A glutamine lay at the heart of the site, on a sheet of strands that also displayed several leucines and a glutamate. The sheet belonged to an acyl transferase from Nocardia, the target of a 77-residue helical minibinder. Every structure and binding effect here is a prediction model's presumably sensible guess, and nothing was measured.

Target sequence: MTRTTAATTPGETDDGSGSIERPPSGPAALPAAPTSDLPVVSPSVPAAGDHPPAGTAFPGEGIGGDAAEQLQQSVDAGHQPWRLDEDAVARAFVSGRFGWSQPTITHDGPYLAVATGPNGQRVSLQLSQPARKNNGGVWVVESGLWL

Starting binder: NYSYEAKAVERFILRYFDRARENGDIKIRDILSFLKYFYGLIPSDSLKRKIKELVKDRIKISDDEEAIEELKKLINQ

Predicted structure:
Amino acid sequence: MTRTTAATTPGETDDGSGSIERPPSGPAALPAAPTSDLPVVSPSVPAAGDHPPAGTAFPGEGIGGDAAEQLQQSVDAGHQPWRLDEDAVARAFVSGRFGWSQPTITHDGPYLAVATGPNGQRVSLQLSQPARKNNGGVWVVESGLWL
Amino acid sequence: NYSYEAKAVERFILRYFDRARENGDIKIRDILSFLKYFYGLIPSDSLKRKIKELVKDRIKISDDEEAIEELKKLINQ
């Protein structure tokens, strides 16, 4: 079987930028979006203090399936007890994803948290329990949106 | 571009309403708080229309009149 992959890593390869591969991660075409601007249009977040335009969506932790079950078992064994607390999960998420040092979490009901960062940035997060539901189930951030 | 990003935003918002329909824990006051952040930022008229219909459905079964009036002001401005 002649491997295809070999050459296949559609990657951009060395050409360095070439292009796509980003199939990756981001060009115009695709990616994310280019779409023309996507874009994100983003205001070039980075320059704006790490604040994408309001309405910009982003993925959550991506924890499901076997990983969710493994996380649940680890938490059942006493690791990461903060996973049982929605607000703690939201704080850990924005601290890890955005570097916010002391985020404030407002929780106006189940499954949704609004996190506020140190420069007034805000995101809305949807939370879920991907393994066990109810008491004892671990929480994860499923997705988010900039405000 | 629009199709990708708009679909991500649409999915985020509609997922919340799916939970609200499936889960009695989300009340109309919670929906009001959610839409205060998102409604005016939605770039798609078709999504706004869909959200208005979902909101109308929830208003019919809610008795929180203050939240209902605020929500109507928000989506009908």
């Amino acid at each position: 079987m002649t491997r295809t992959t070999a050459a296949t890593t559609p990657g951009e390869t060395d050409d360095g930028s070439g292009s796509i591969e980003r199939p990756p991660s981001g060009p115009a075409a695709l990616p994310a979006a280019p779409t023309s601007d996507l874009p994100v249009v983003s205001p070039s977040v980075p320059a704006a203090g790490d604040h994408p335009p309001a309405g910009t969506a982003f993925p959550g932790e991506g924890i499901g399936g076997d990983a969710a079950e493994q996380l649940q078992q680890s938490v059942d064994a006493g690791h990461q007890p903060w996973r049982l607390d929605e607000d703690a999960v939201a704080r850990a998420f924005v601290s890890g994803r955005f570097g916010w040092s002391q985020p404030t979490i407002t929780h106006d009901g189940p499954y949704l948290a609004v996190a506020t960062g140190p420069n007034g940035q805000r995101v809305s997060l949807q939370l879920s329990q991907p393994a066990r539901k109810n008491n004892g189930g671990v929480w994860v951030v499923e997705s988010g949106l900039w405000l | 571009n629009y199709s990708y990003e708009a679909k991500a935003v649409e999915r985020f918002i509609l997922r919340y309403f799916d939970r609200a329909r499936e889960n009695g824990d989300i009340k109309i006051r919670d929906i009001l708080s959610f839409l205060k952040y998102f409604y005016g930022l939605i770039p798609s008229d078709s999504l706004k229309r869909k959200i208005k219909e979902l909101v109308k459905d929830r208003i019919k079964i809610s008795d929180d009149e203050e939240a209902i009036e605020e929500l109507k002001k928000l989506i009908n401005q």

On the binder's first helix, F12 rested against the target's S124, Q126, G144 and L145, while R15 and R19 formed salt bridges with target E142. The following loop met target P110 and Y111. The second helix laid F34, Y37 and F38 across a largely nonpolar surface that included target L112, V114 and L147.

## Step 1: D25E

Lengthening the binder's loop aspartate with D25E weakened predicted binding. D25 had rested against target P110, and the variant could not be placed on the target with confidence. Glutamate keeps the charge but adds a carbon, so the extra reach or flexibility may have suited this loop poorly.

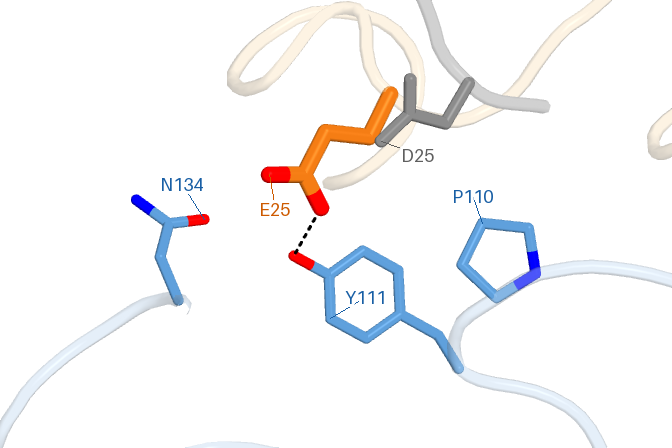
D25E beside target P110, Y111 and N134, with the old side chain in gray, the new one in orange and target residues in blue. Only one of the repeated predictions is pictured each time, with dashes for its possible hydrogen bonds; a bond that most other predictions lack is treated as absent in the text.

## Step 2: E5R

E5R, a charge reversal early in the first helix, left predicted binding about the same. E5 had no steady partner, whereas arginine formed a hydrogen bond with target T56. Meanwhile, binder R19 lost its hydrogen bond to the backbone of target L127, perhaps offsetting the gain. The substitution was set aside.

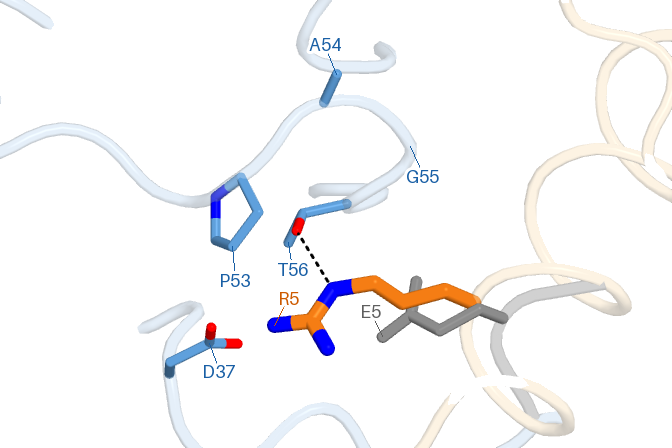
E5R near target P53, A54, G55 and T56.

## Step 3: Y16F

Predicted binding was weaker with Y16F, in the first helix. The tyrosine had leaned on target L112, and no reliable pose emerged for the variant. Phenylalanine lacks only the hydroxyl, which suggests that this group mattered, although the contacts did not reveal how.

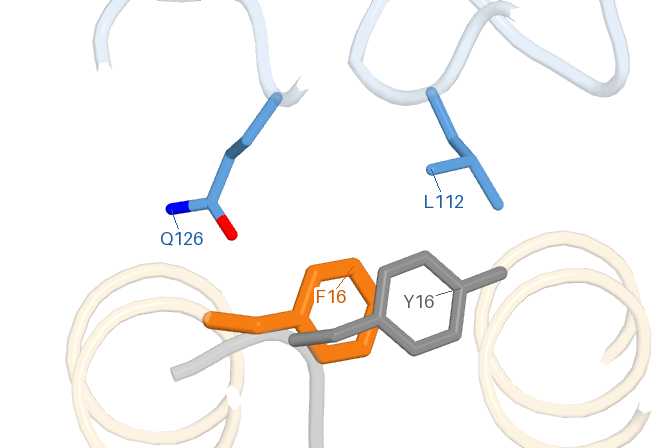
Y16F with target L112 and Q126.

## Step 4: F12L

F12L also gave weaker predicted binding. Binder F12 had covered target S124, Q126, G144 and L145 and shared a backbone hydrogen bond with Q126. With leucine, the binder's placement became uncertain. A smaller, branched side chain probably could not replace a flat ring over the space that a glycine leaves on a strand.

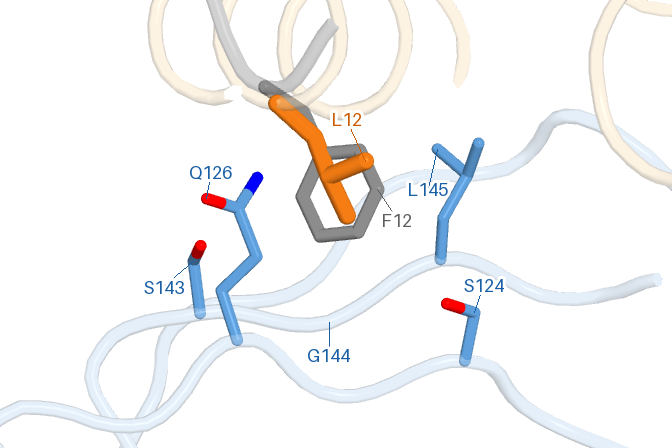
F12L among target S124, Q126, G144 and L145.

## Step 5: D25H

Back in the loop, D25H weakened predicted binding. Aspartate had touched target P110, but the histidine variant was too uncertainly positioned to assign contacts. Since glutamate had also done worse, aspartate's compact shape seemed a likelier explanation than charge alone.

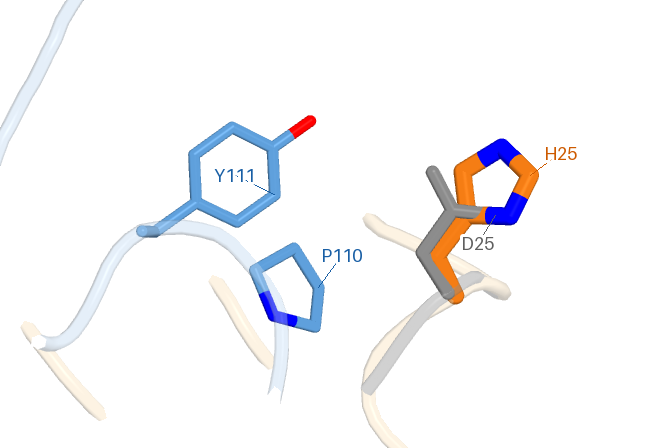
D25H next to target P110 and Y111.

## Step 6: D30H

D30H, in the second helix, strengthened predicted binding and became part of the working design. Aspartate had only grazed the target loop of D108, G109 and P110. Histidine settled against G109 and P110, although binder Y37 lost its hydrogen bond to target R122. The ring plausibly offered more packing surface, and removing a negative charge near target D108 may have helped.

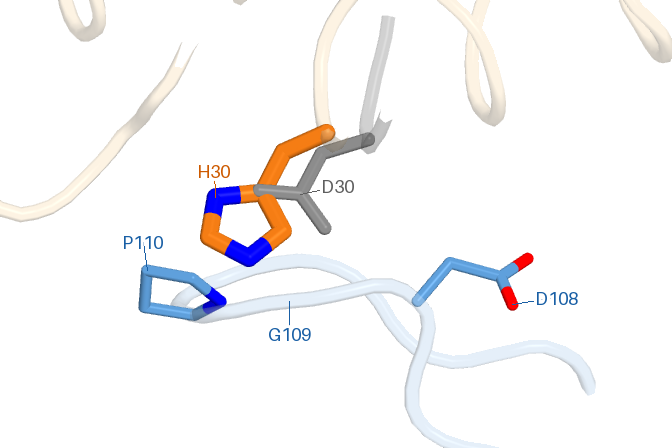
D30H by target D108, G109 and P110.

## Step 7: R19L

Predicted binding held level with R19L, in the first helix, and the substitution was not kept. In the working design, R19 touched target Y111, hydrogen-bonded to Q126 and paired with E142. Leucine gave up the polar bonds but lay against Y111 and Q126. New packing elsewhere may have compensated, as binder F12, R15 and D25 met target L112, Q126 and Y111, respectively.

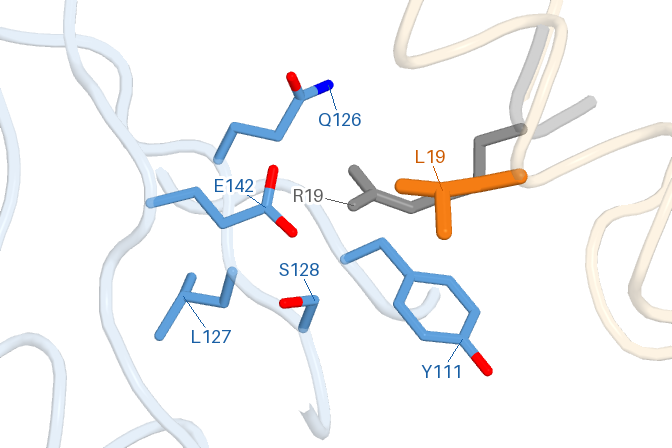
R19L with target Y111, Q126 and E142.

## Step 8: R19A

Cutting the same side chain down with R19A made predicted binding far weaker. Arginine had reached target Y111, Q126 and E142, whereas the alanine variant found no dependable pose. Leucine had managed without the salt bridge, so the likely problem was the loss of bulk against the target.

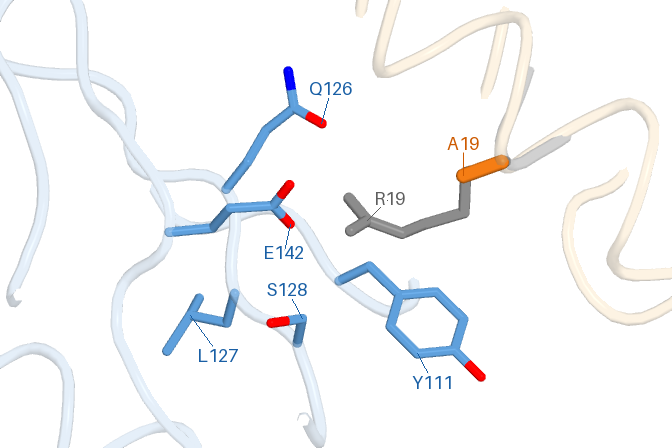
R19A facing target Y111, Q126 and E142.

## Step 9: L41I

L41I, in the second helix, made little difference to predicted binding and was dropped. Leucine had only skimmed target A54, G55 and the stretch from L145 to L147, and isoleucine made no lasting contact. There was apparently little to lose at this edge of the interface.

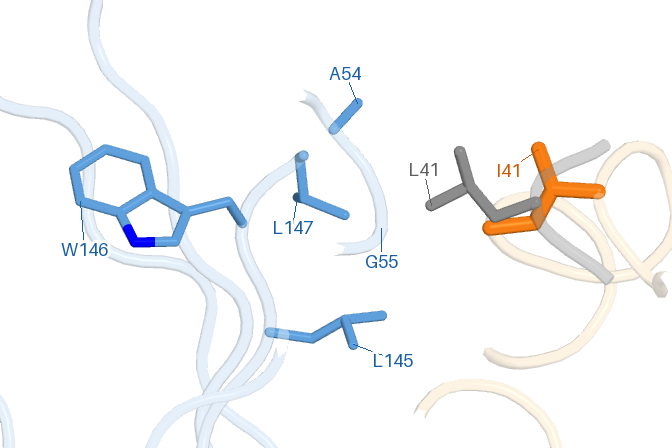
L41I near target A54, G55, L145, W146 and L147.

## Step 10: Y16A

With Y16A, predicted binding became much weaker. The binder's tyrosine had by now been resting on target Q126, and without its ring the complex could not be modelled confidently. Together with the milder loss from phenylalanine, this suggested that both the ring and its hydroxyl contributed.

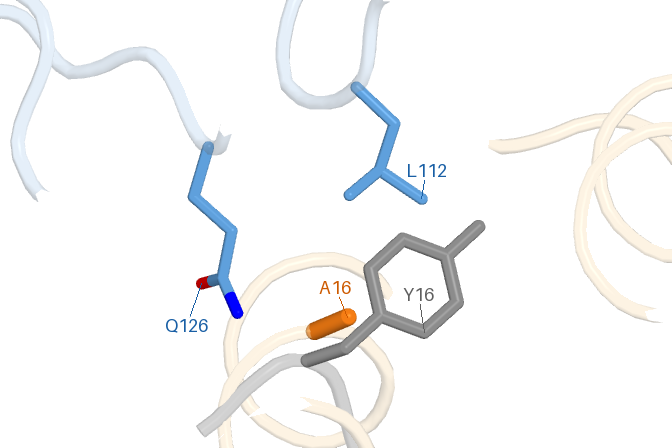
Y16A beside target L112 and Q126.

## Step 11: F12E

F12E weakened predicted binding sharply. The binder's ring had spanned target S124, Q126, S143, G144 and L145, and the glutamate variant had no trustworthy placement. Burying a carboxylate without a positive partner is costly, which probably compounded the loss of aromatic packing.

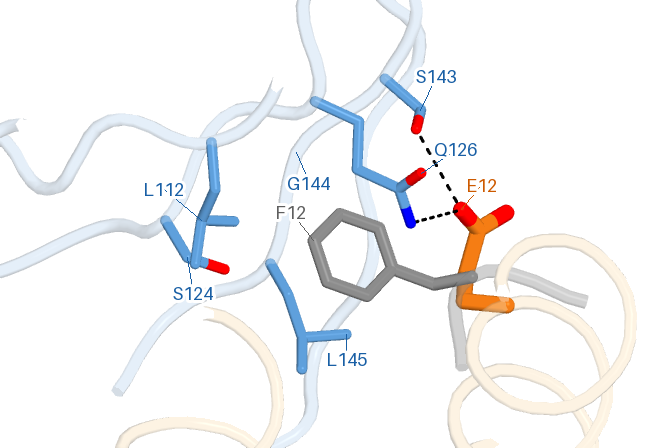
F12E among target S124, Q126, S143, G144 and L145.

## Step 12: E5R

Tried again with binder H30 in place, E5R made predicted binding stronger and joined the working design. Where glutamate had no stable contact, arginine now lay against target G55. Binder Y37 also regained its packing and hydrogen bond with target R122. The same substitution had been neutral when it bonded to target T56, so its value seemed to depend on the surrounding design.

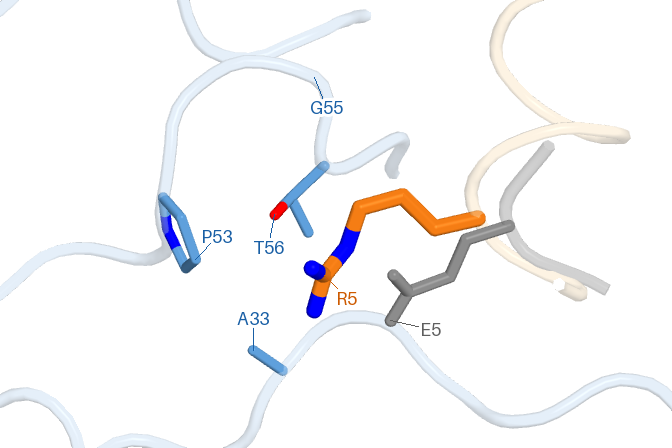
E5R alongside target P53, G55 and T56.

## Step 13: F12Y

Adding a hydroxyl through F12Y strengthened predicted binding, and the substitution was carried forward. Tyrosine kept most of the ring's packing and the backbone hydrogen bond with target Q126. It added hydrogen bonds to the target backbone at S124, L125 and Q126, and to the S124 side chain. These apparently outweighed the renewed loss of the bond between binder Y37 and target R122. Unlike leucine or glutamate, tyrosine offered both a flat face and a polar tip.

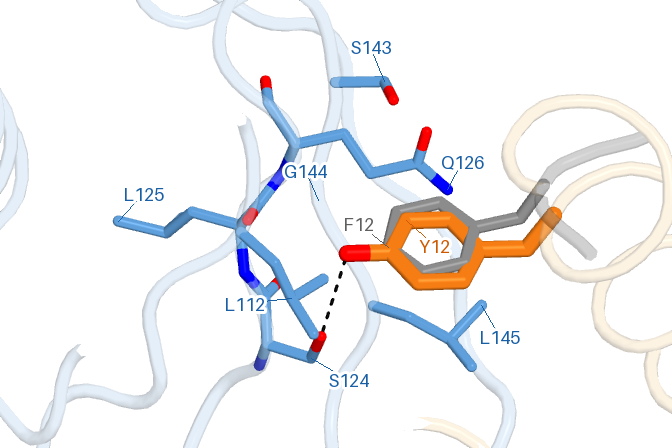
F12Y with target S124, L125, Q126, G144 and L145.

## Step 14: I51V

Predicted binding was essentially unchanged by I51V, which was not retained. This position lay in the binder's third helix, and neither isoleucine nor the smaller valine made steady contact with the target.

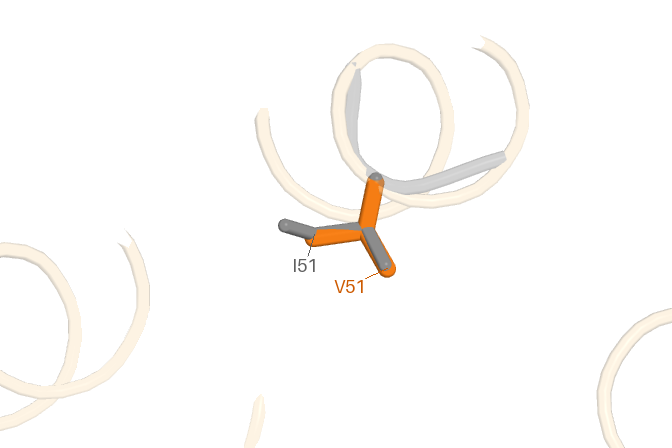
I51V, with no target residue close enough to be drawn.

## Step 15: R19E

Reversing a charge with R19E left predicted binding far weaker. Glutamate still touched target Y111, but the hydrogen bond to Q126 and the salt bridge with E142 were gone. Binder Y12 also lost its bonds to the backbone of target L125 and Q126. Because neutral leucine had been tolerated, repulsion from target E142 was a likely cause.

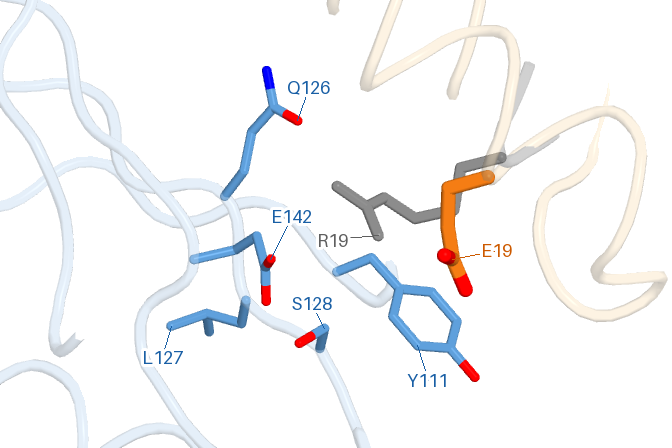
R19E near target Y111, Q126 and E142.

## Step 16: N23M

The loop substitution N23M neither strengthened nor weakened predicted binding appreciably, so asparagine stayed. It had both touched and hydrogen-bonded to target Y111, while methionine kept only the packing. Nonpolar contact with that ring seemed enough to cover for the missing bond.

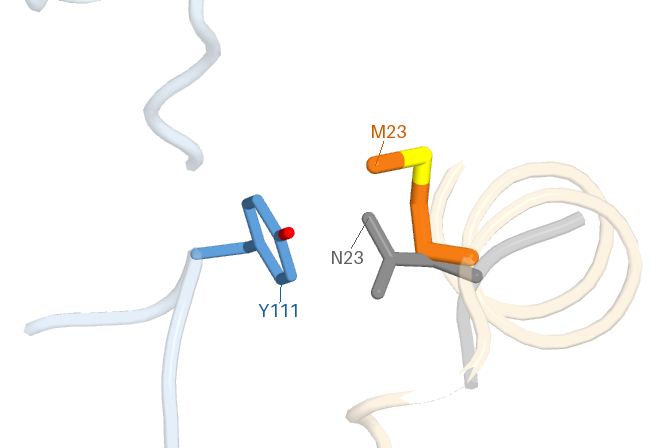
N23M beside target Y111.

## Step 17: Y37L

Predicted binding grew stronger with Y37L, which entered the working design. Tyrosine had pressed on target V114 and L147, whereas leucine merely brushed them and R122. Elsewhere, binder R19 recovered its hydrogen bond to the backbone of target L127, and binder L41 reached target A54, though binder H30 lost touch with target P110. The smaller side chain may have let the helices settle more favorably.

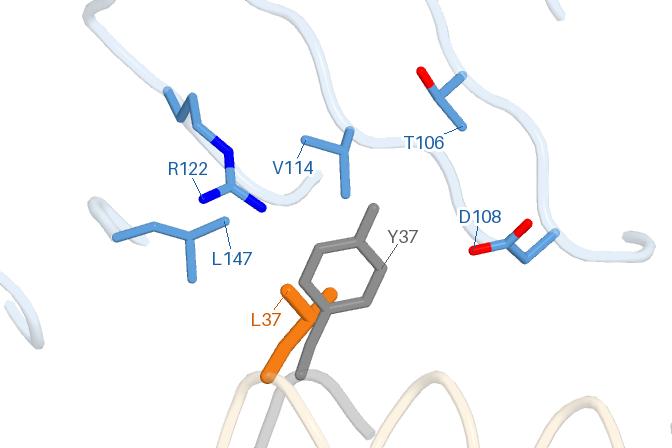
Y37L with target V114, R122 and L147.

## Step 18: K73A

K73A, in the fourth helix, produced no clear shift in predicted binding and was left out. Neither lysine nor alanine engaged the target. Binder L41 slipped away from target A54, a change the contacts did not explain.

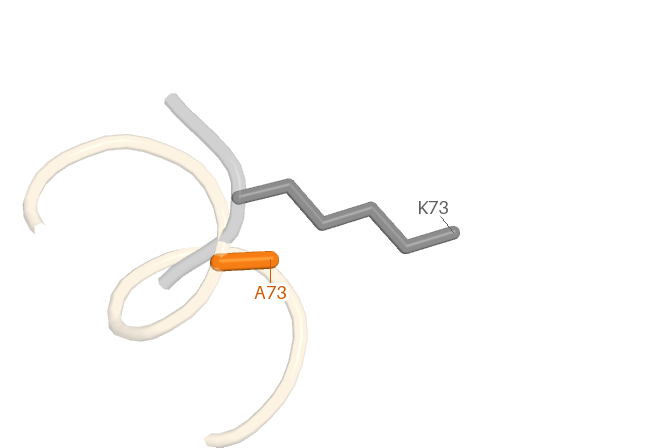
K73A, with no target residue near enough to show.

## Step 19: L37E

After L37E, predicted binding stayed about where it had been, and leucine was retained. Glutamate replaced leucine's glancing contacts with a salt bridge to target R122 and packing against L147, while binder L41 lost contact with target A54. Surface salt bridges often do little more than repay the cost of shedding water, which may have been the case here.

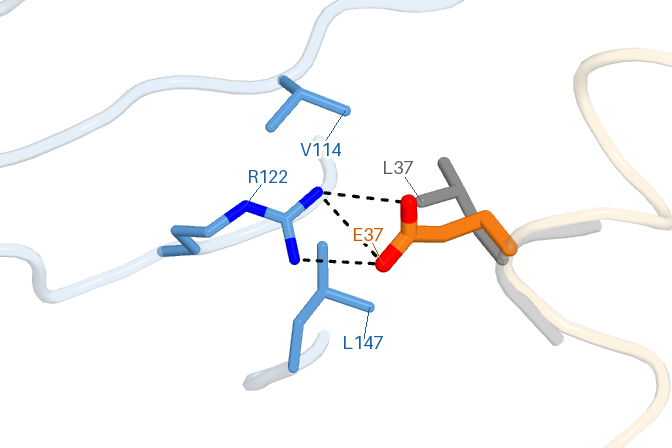
L37E by target V114, R122 and L147.

## The final design

The best design was the one from step 17, carrying E5R, F12Y, D30H and Y37L. Its predicted binding was far stronger than that of the starting binder, and its interface was modelled with confidence.

Final binder: NYSYRAKAVERYILRYFDRARENGDIKIRHILSFLKLFYGLIPSDSLKRKIKELVKDRIKISDDEEAIEELKKLINQ

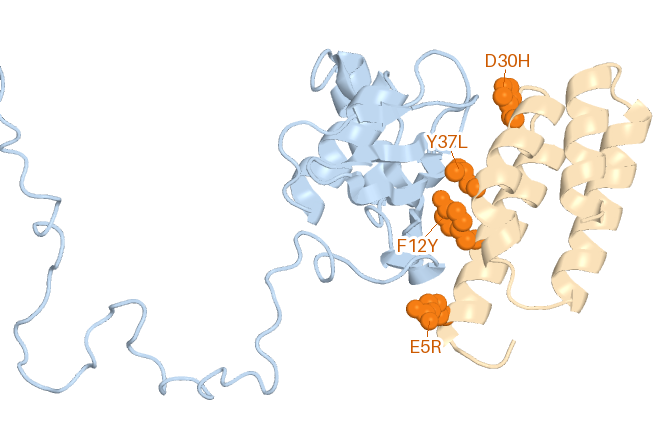
The whole final complex, with the target in pale blue, the binder in pale orange and side chains that differ from the start as orange spheres.

## What this target wants

The predictions favored a tyrosine at binder position 12, with its ring over target G144 and L145 and hydrogen bonds to the strand from S124 to Q126. They also preferred tyrosine at binder position 16. Position 19 needed a substantial side chain against target Y111: arginine also reached target Q126 and E142, but leucine did about as well.

Around that core, the predictions favored binder H30 against the target's G109 loop and, with it present, binder R5 against target G55. At binder position 37, leucine did better than tyrosine, and glutamate roughly matched leucine. Binder R15 paired with target E142, and binder F34 and F38 covered the target's leucines, though none of these was varied.

The changes to avoid, according to the predictions, were removing the ring at binder position 12 or 16, dropping the hydroxyl at 16, shrinking 19 to alanine, placing a negative charge at 12 or 19, and swapping the loop's D25 for glutamate or histidine.